Tuning an antibody against a schistosome UPF0506 protein

The target is a UPF0506 domain-containing protein from Schistosomatidae: MYINTPVDALQCRKLNESCSKTVFSRCCDNLVCKMGGVNKCVKCLDFGDTCIKSSECCHGKCRLFACKNIK

The starting antibody Fv, its heavy (HC) and light (LC) chains each numbered sequentially: VH: EVQLVESGGGLVQPGGSLRLSCAASGFTFSIYYMSWVRQAPGKGLEWVSVIYSDGSANYADSVKGRFTISRHNSKNTLYLQMNSLRAEDTAVYYCARVDDAFQVWGQGTTVTVSS VL: DIVMTQSPSFLSASVGDRVTITCRASQGISIDLAWYQQKPGKAPKLLIYAADDLASGVPSRFSGSGSGTEFTLTISSLQPEDFATYYCQQSYSSYMYTFGQGTKLEIK

All structures and outcomes here are predictions, not measurements, and real binding may differ.

What happens on changing LC aspartate 53 to phenylalanine and LC serine 94 to arginine? The candidate is predicted to bind worse, so the start remains the working design. LC Asp53, in CDR-L2, forms salt bridges with the target's Lys61 and Arg63, which phenylalanine cannot do. That may explain the setback, but the new complex cannot be placed reliably.

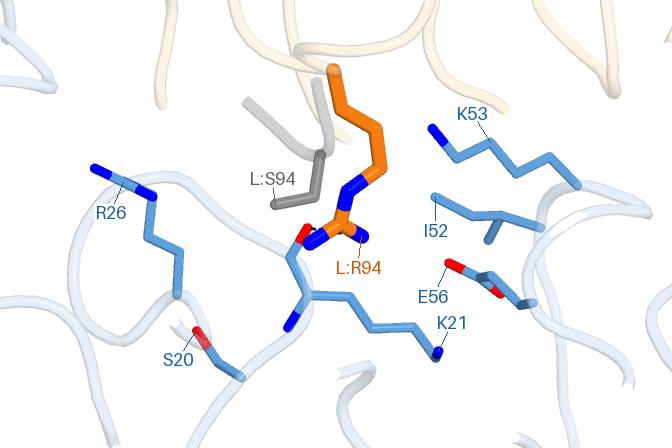
LC serine 94 to arginine near target Lys21, Ile52 and Lys53, with the old side chain gray, the new orange and the target blue. Each close-up shows one of several predicted models, with close polar atoms joined by dashes; the discussion ignores those that don't recur across predictions.

What about HC tyrosine 52 to tryptophan with HC aspartate 99 to phenylalanine? The modelled interface improves, and both mutations are kept. In CDR-H3, HC Asp99 only grazes the target, whereas HC Phe99 rests against its Ile52, Cys62 and Phe65, a nonpolar patch that plausibly prefers a ring to a charge. HC Trp52 hydrogen-bonds to the backbone of target Lys21, so either mutation could be responsible.

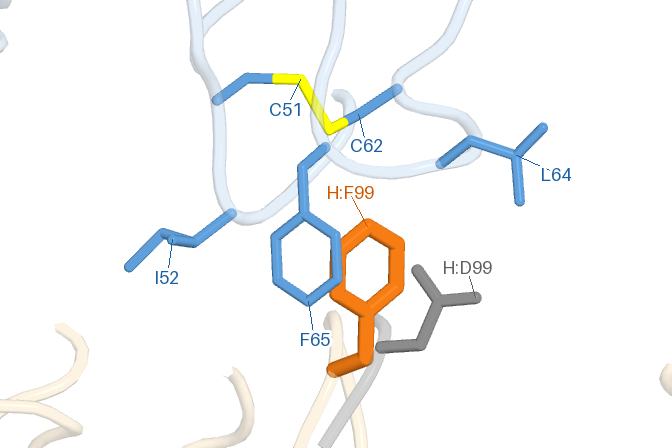
HC aspartate 99 to phenylalanine among target Ile52, Cys62 and Phe65.

How does HC alanine 57 to glycine fare in CDR-H2? It is predicted to bind more tightly and joins the working design. Neither residue does more than brush target Val23, but neighbouring HC Ser56 now lies against that valine and hydrogen-bonds to its backbone. Glycine's flexibility may let the loop settle.

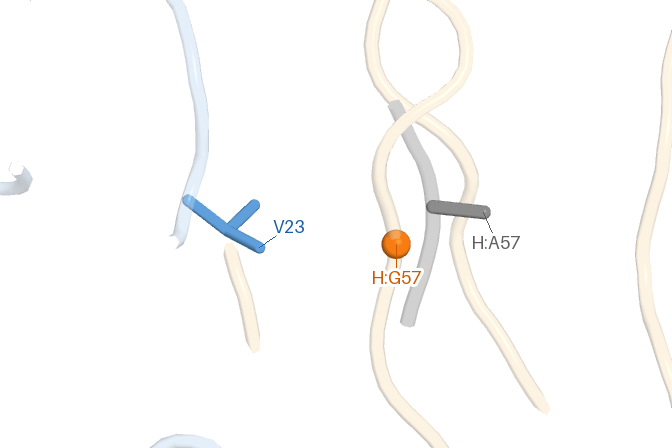
HC alanine 57 to glycine beside target Val23.

What follows from LC tyrosine 49 to phenylalanine and LC serine 94 to asparagine? This candidate is more likely to bind, by the model, and both are carried forward. LC framework position 49 trades a hydrogen bond to target Arg63 for packing against it. In CDR-L3, the longer LC Asn94 meets target Ile52 and hydrogen-bonds to Lys53, which serine scarcely reaches.

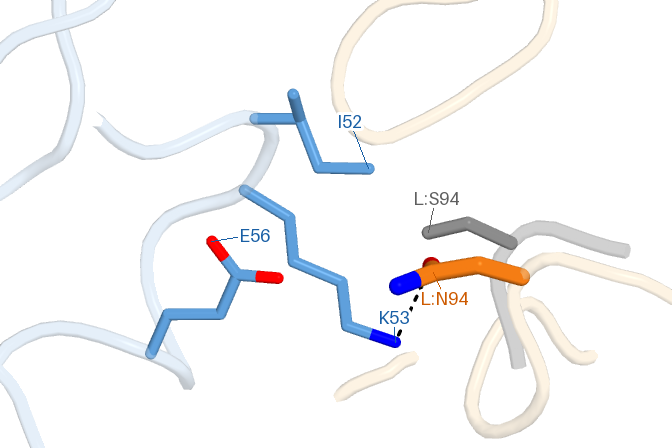
LC serine 94 to asparagine near target Ile52, Lys53 and Glu56.

And HC tyrosine 33 to leucine with HC asparagine 58 to glycine? The pair is predicted to bind more weakly and is dropped. HC Leu33 still contacts target Ile52, but HC Gly58 gives up target Val7, and HC Trp52 loses target Thr22 and Val23. The smaller side chains may support CDR-H2 less well.

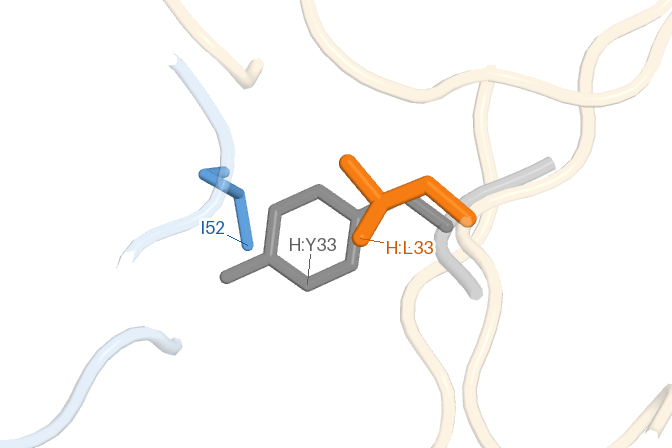
HC tyrosine 33 to leucine beside target Ile52.

What comes of HC tyrosine 33 to histidine and HC aspartate 100 to asparagine? The modelled interface deteriorates sharply. Their own contacts do not explain it: both keep their partners, and HC Asn100 even adds a hydrogen bond to the backbone of target Cys62. Elsewhere, though, HC Trp52 again lets go of target Thr22 and Val23.

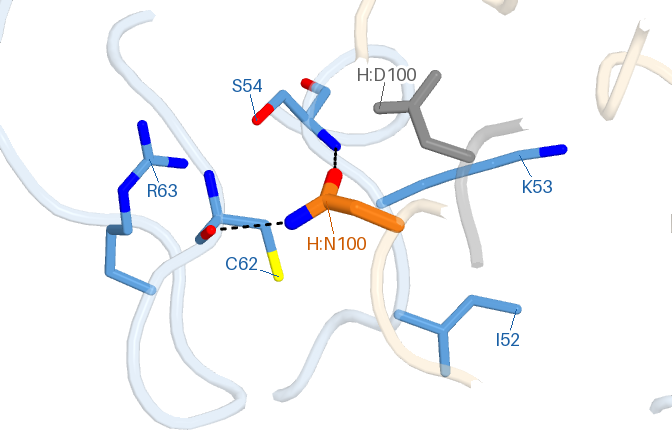
HC aspartate 100 to asparagine near target Lys53, Ser54 and Cys62.

What if HC tyrosine 33 to histidine comes with LC serine 93 to tyrosine? The candidate is far less likely to bind, by the model. LC Tyr93 gains a hydrogen bond to target Asp29, but LC Tyr92 loses its contact there, and HC His33 hardly reaches target Ile52. Histidine, common to both setbacks, is a suspect, though it is never tried alone.

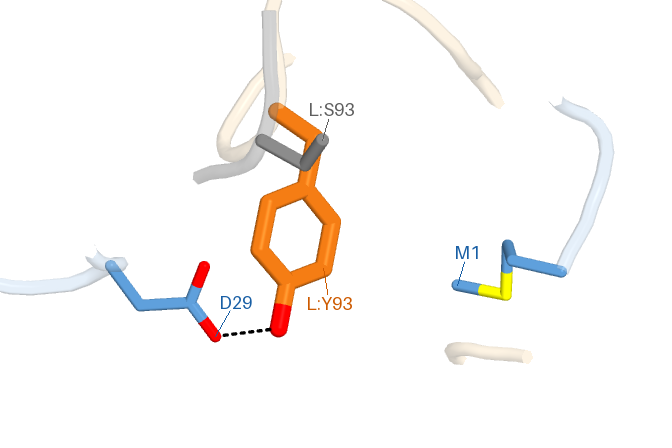
LC serine 93 to tyrosine near target Met1 and Asp29.

How about HC aspartate 100 to tyrosine with LC alanine 50 to histidine? This is predicted to bind much worse, with no dependable arrangement of the complex. In the working design, HC Asp100 fits closely along target Ile52, Lys53 and Ser54, with LC Ala50 nearby. Two bulky rings may crowd that space.

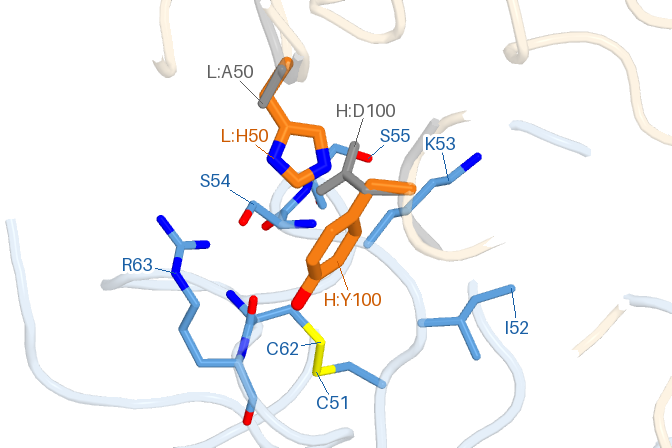
HC aspartate 100 to tyrosine and LC alanine 50 to histidine, overlaid on the working design's pose near target Ile52, Lys53 and Ser54.

What do LC aspartate 32 to glutamine and LC aspartate 53 to tyrosine do? Binding is predicted to be far weaker, and the antibody's placement becomes uncertain. LC Asp32, in CDR-L1, pairs with target Lys53, as LC Asp53 does with target Lys61 and Arg63. Neutral replacements cannot form these salt bridges, which is the likely cost.

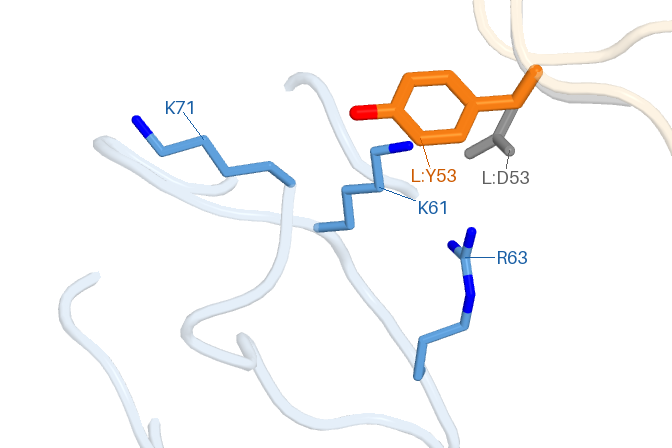
LC aspartate 53 to tyrosine, overlaid on the working design's pose near target Lys61 and Arg63.

Where do HC tyrosine 32 to arginine and HC phenylalanine 99 to valine lead? The modelled interface deteriorates greatly. HC Arg32 keeps the tyrosine's contact with target Phe65, but HC Val99 has no lasting hold on the nonpolar patch. Hydrophobicity without reach seems insufficient here.

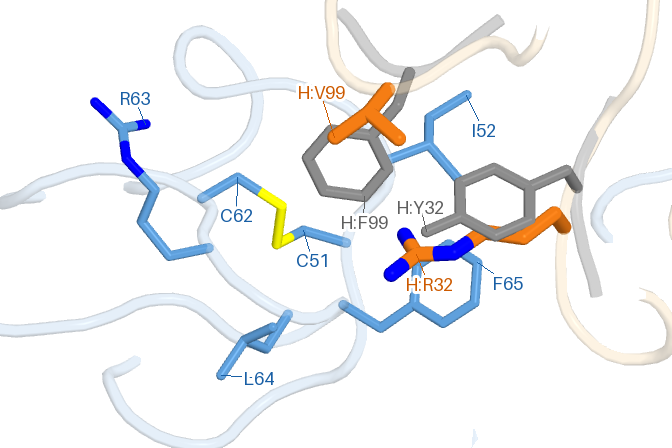
HC phenylalanine 99 to valine and HC tyrosine 32 to arginine near target Ile52, Cys62 and Phe65.

What of LC serine 91 to threonine with LC methionine 96 to arginine? The candidate is predicted to bind better and becomes the working design. LC Thr91 keeps the backbone hydrogen bond to target Lys53, and neither residue at LC 96 engages the target consistently. LC Ser93 gains a hydrogen bond to target Asp29 while LC Tyr95 loses one to target Arg26, so the contacts offer no clear explanation.

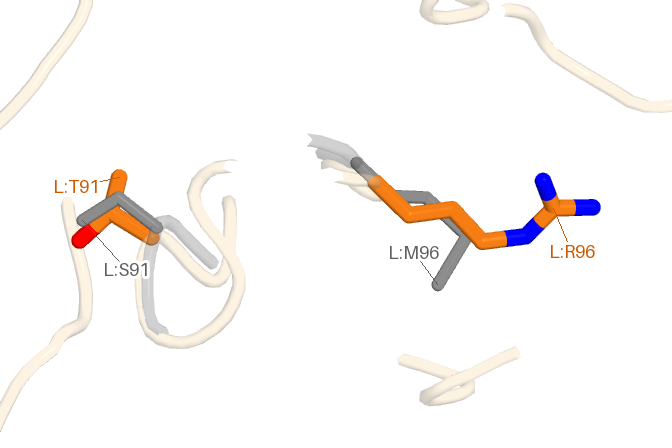
LC serine 91 to threonine and LC methionine 96 to arginine, with no target residue near enough to draw.

How do LC tyrosine 92 to aspartate and LC asparagine 94 to tyrosine compare? By the model, binding becomes much less likely. LC Asp92 loses the ring's contact with target Asp29 and Asn30, and may be repelled by the former. LC Tyr94 leans on target Lys21, giving up Ile52 and the hydrogen bond to Lys53.

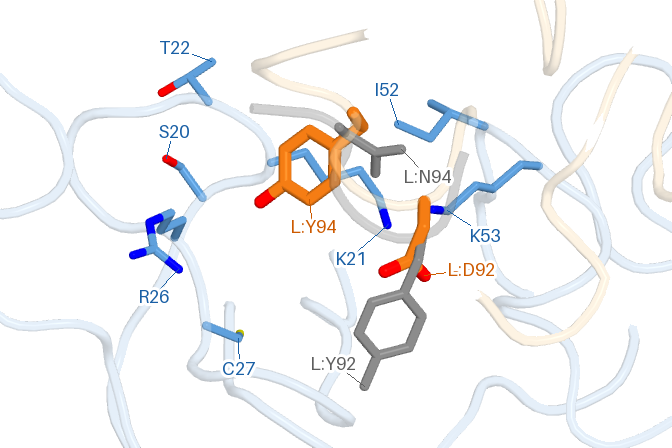
LC asparagine 94 to tyrosine and LC tyrosine 92 to aspartate near target Lys21, Ile52 and Lys53.

What results from HC glycine 57 to serine and LC asparagine 94 to alanine? The pair is predicted to bind far more weakly. LC Ala94 cannot make asparagine's hydrogen bond to target Lys53 and only skims Ile52. HC Ser57 adds no real contact and may restrict the loop, as alanine seems to.

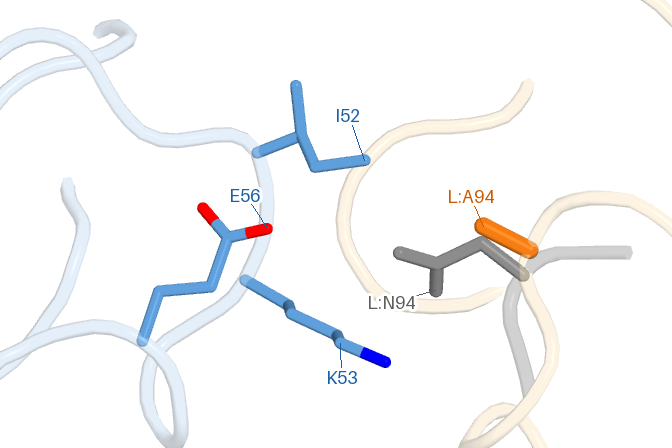
LC asparagine 94 to alanine near target Ile52 and Lys53.

And HC phenylalanine 99 to asparagine with LC tyrosine 95 to glutamine? The modelled interface deteriorates markedly, and the antibody shifts on the target. HC Asn99 retains only target Phe65, while LC Gln95 keeps target Arg26 but loses Val23. Polar amides appear to be poor substitutes for rings against these surfaces.

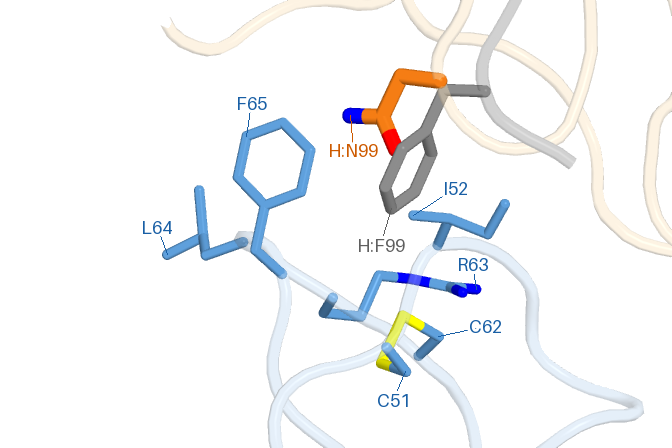
HC phenylalanine 99 to asparagine among target Ile52, Cys62, Arg63 and Phe65.

What happens with HC serine 56 to glycine and LC aspartate 53 to threonine? This candidate is predicted to bind far worse. HC Gly56 loses target Phe24 and the hydrogen bond to Val23, and LC Thr53 forfeits the salt bridges to target Lys61 and Arg63. Either loss could matter.

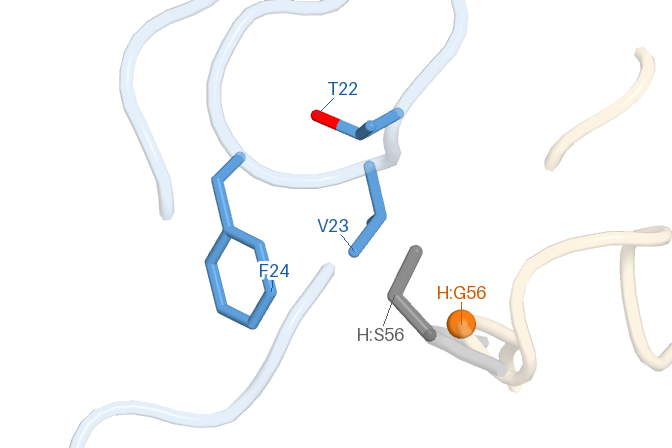
HC serine 56 to glycine near target Thr22, Val23 and Phe24.

The best design carries HC Trp52, Gly57 and Phe99 with LC Phe49, Thr91, Asn94 and Arg96, and is predicted to bind far better than the start: VH: EVQLVESGGGLVQPGGSLRLSCAASGFTFSIYYMSWVRQAPGKGLEWVSVIWSDGSGNYADSVKGRFTISRHNSKNTLYLQMNSLRAEDTAVYYCARVFDAFQVWGQGTTVTVSS VL: DIVMTQSPSFLSASVGDRVTITCRASQGISIDLAWYQQKPGKAPKLLIFAADDLASGVPSRFSGSGSGTEFTLTISSLQPEDFATYYCQQTYSNYRYTFGQGTKLEIK

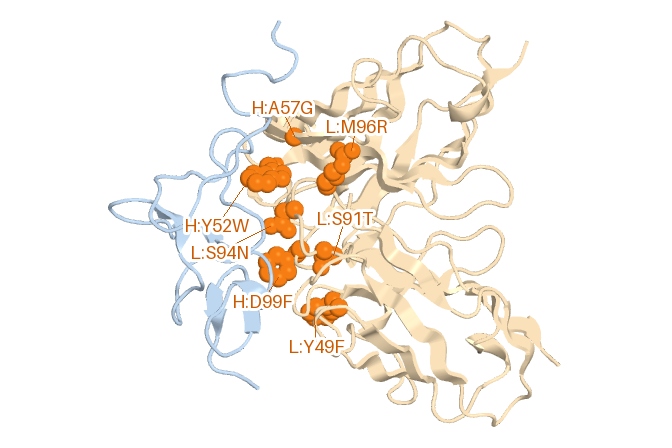
The final complex, with the target pale blue, the antibody pale orange and the mutated side chains as orange spheres.

Against this target, the predictions favor aromatic rings on two patches: HC Phe99, with HC Tyr32 and Tyr33, around target Ile52 and Phe65, and HC Trp52 with LC Tyr95 around target Val23 and Arg26. They also favor acids facing the target's basic residues, LC Asp32 for target Lys53 and LC Asp53 for target Lys61 and Arg63. Hydrogen bonds from HC Ser56, HC Asp100 and LC Asn94 round out the fit, along with LC Tyr92 lying against target Asp29.

Glycine at HC 57 is the only preference isolated by a single mutation; the others are inferred from pairs. With that caution, the predictions argue against neutralizing the interface aspartates, shrinking the contacting rings, or putting bulky side chains at HC 100 and LC 94.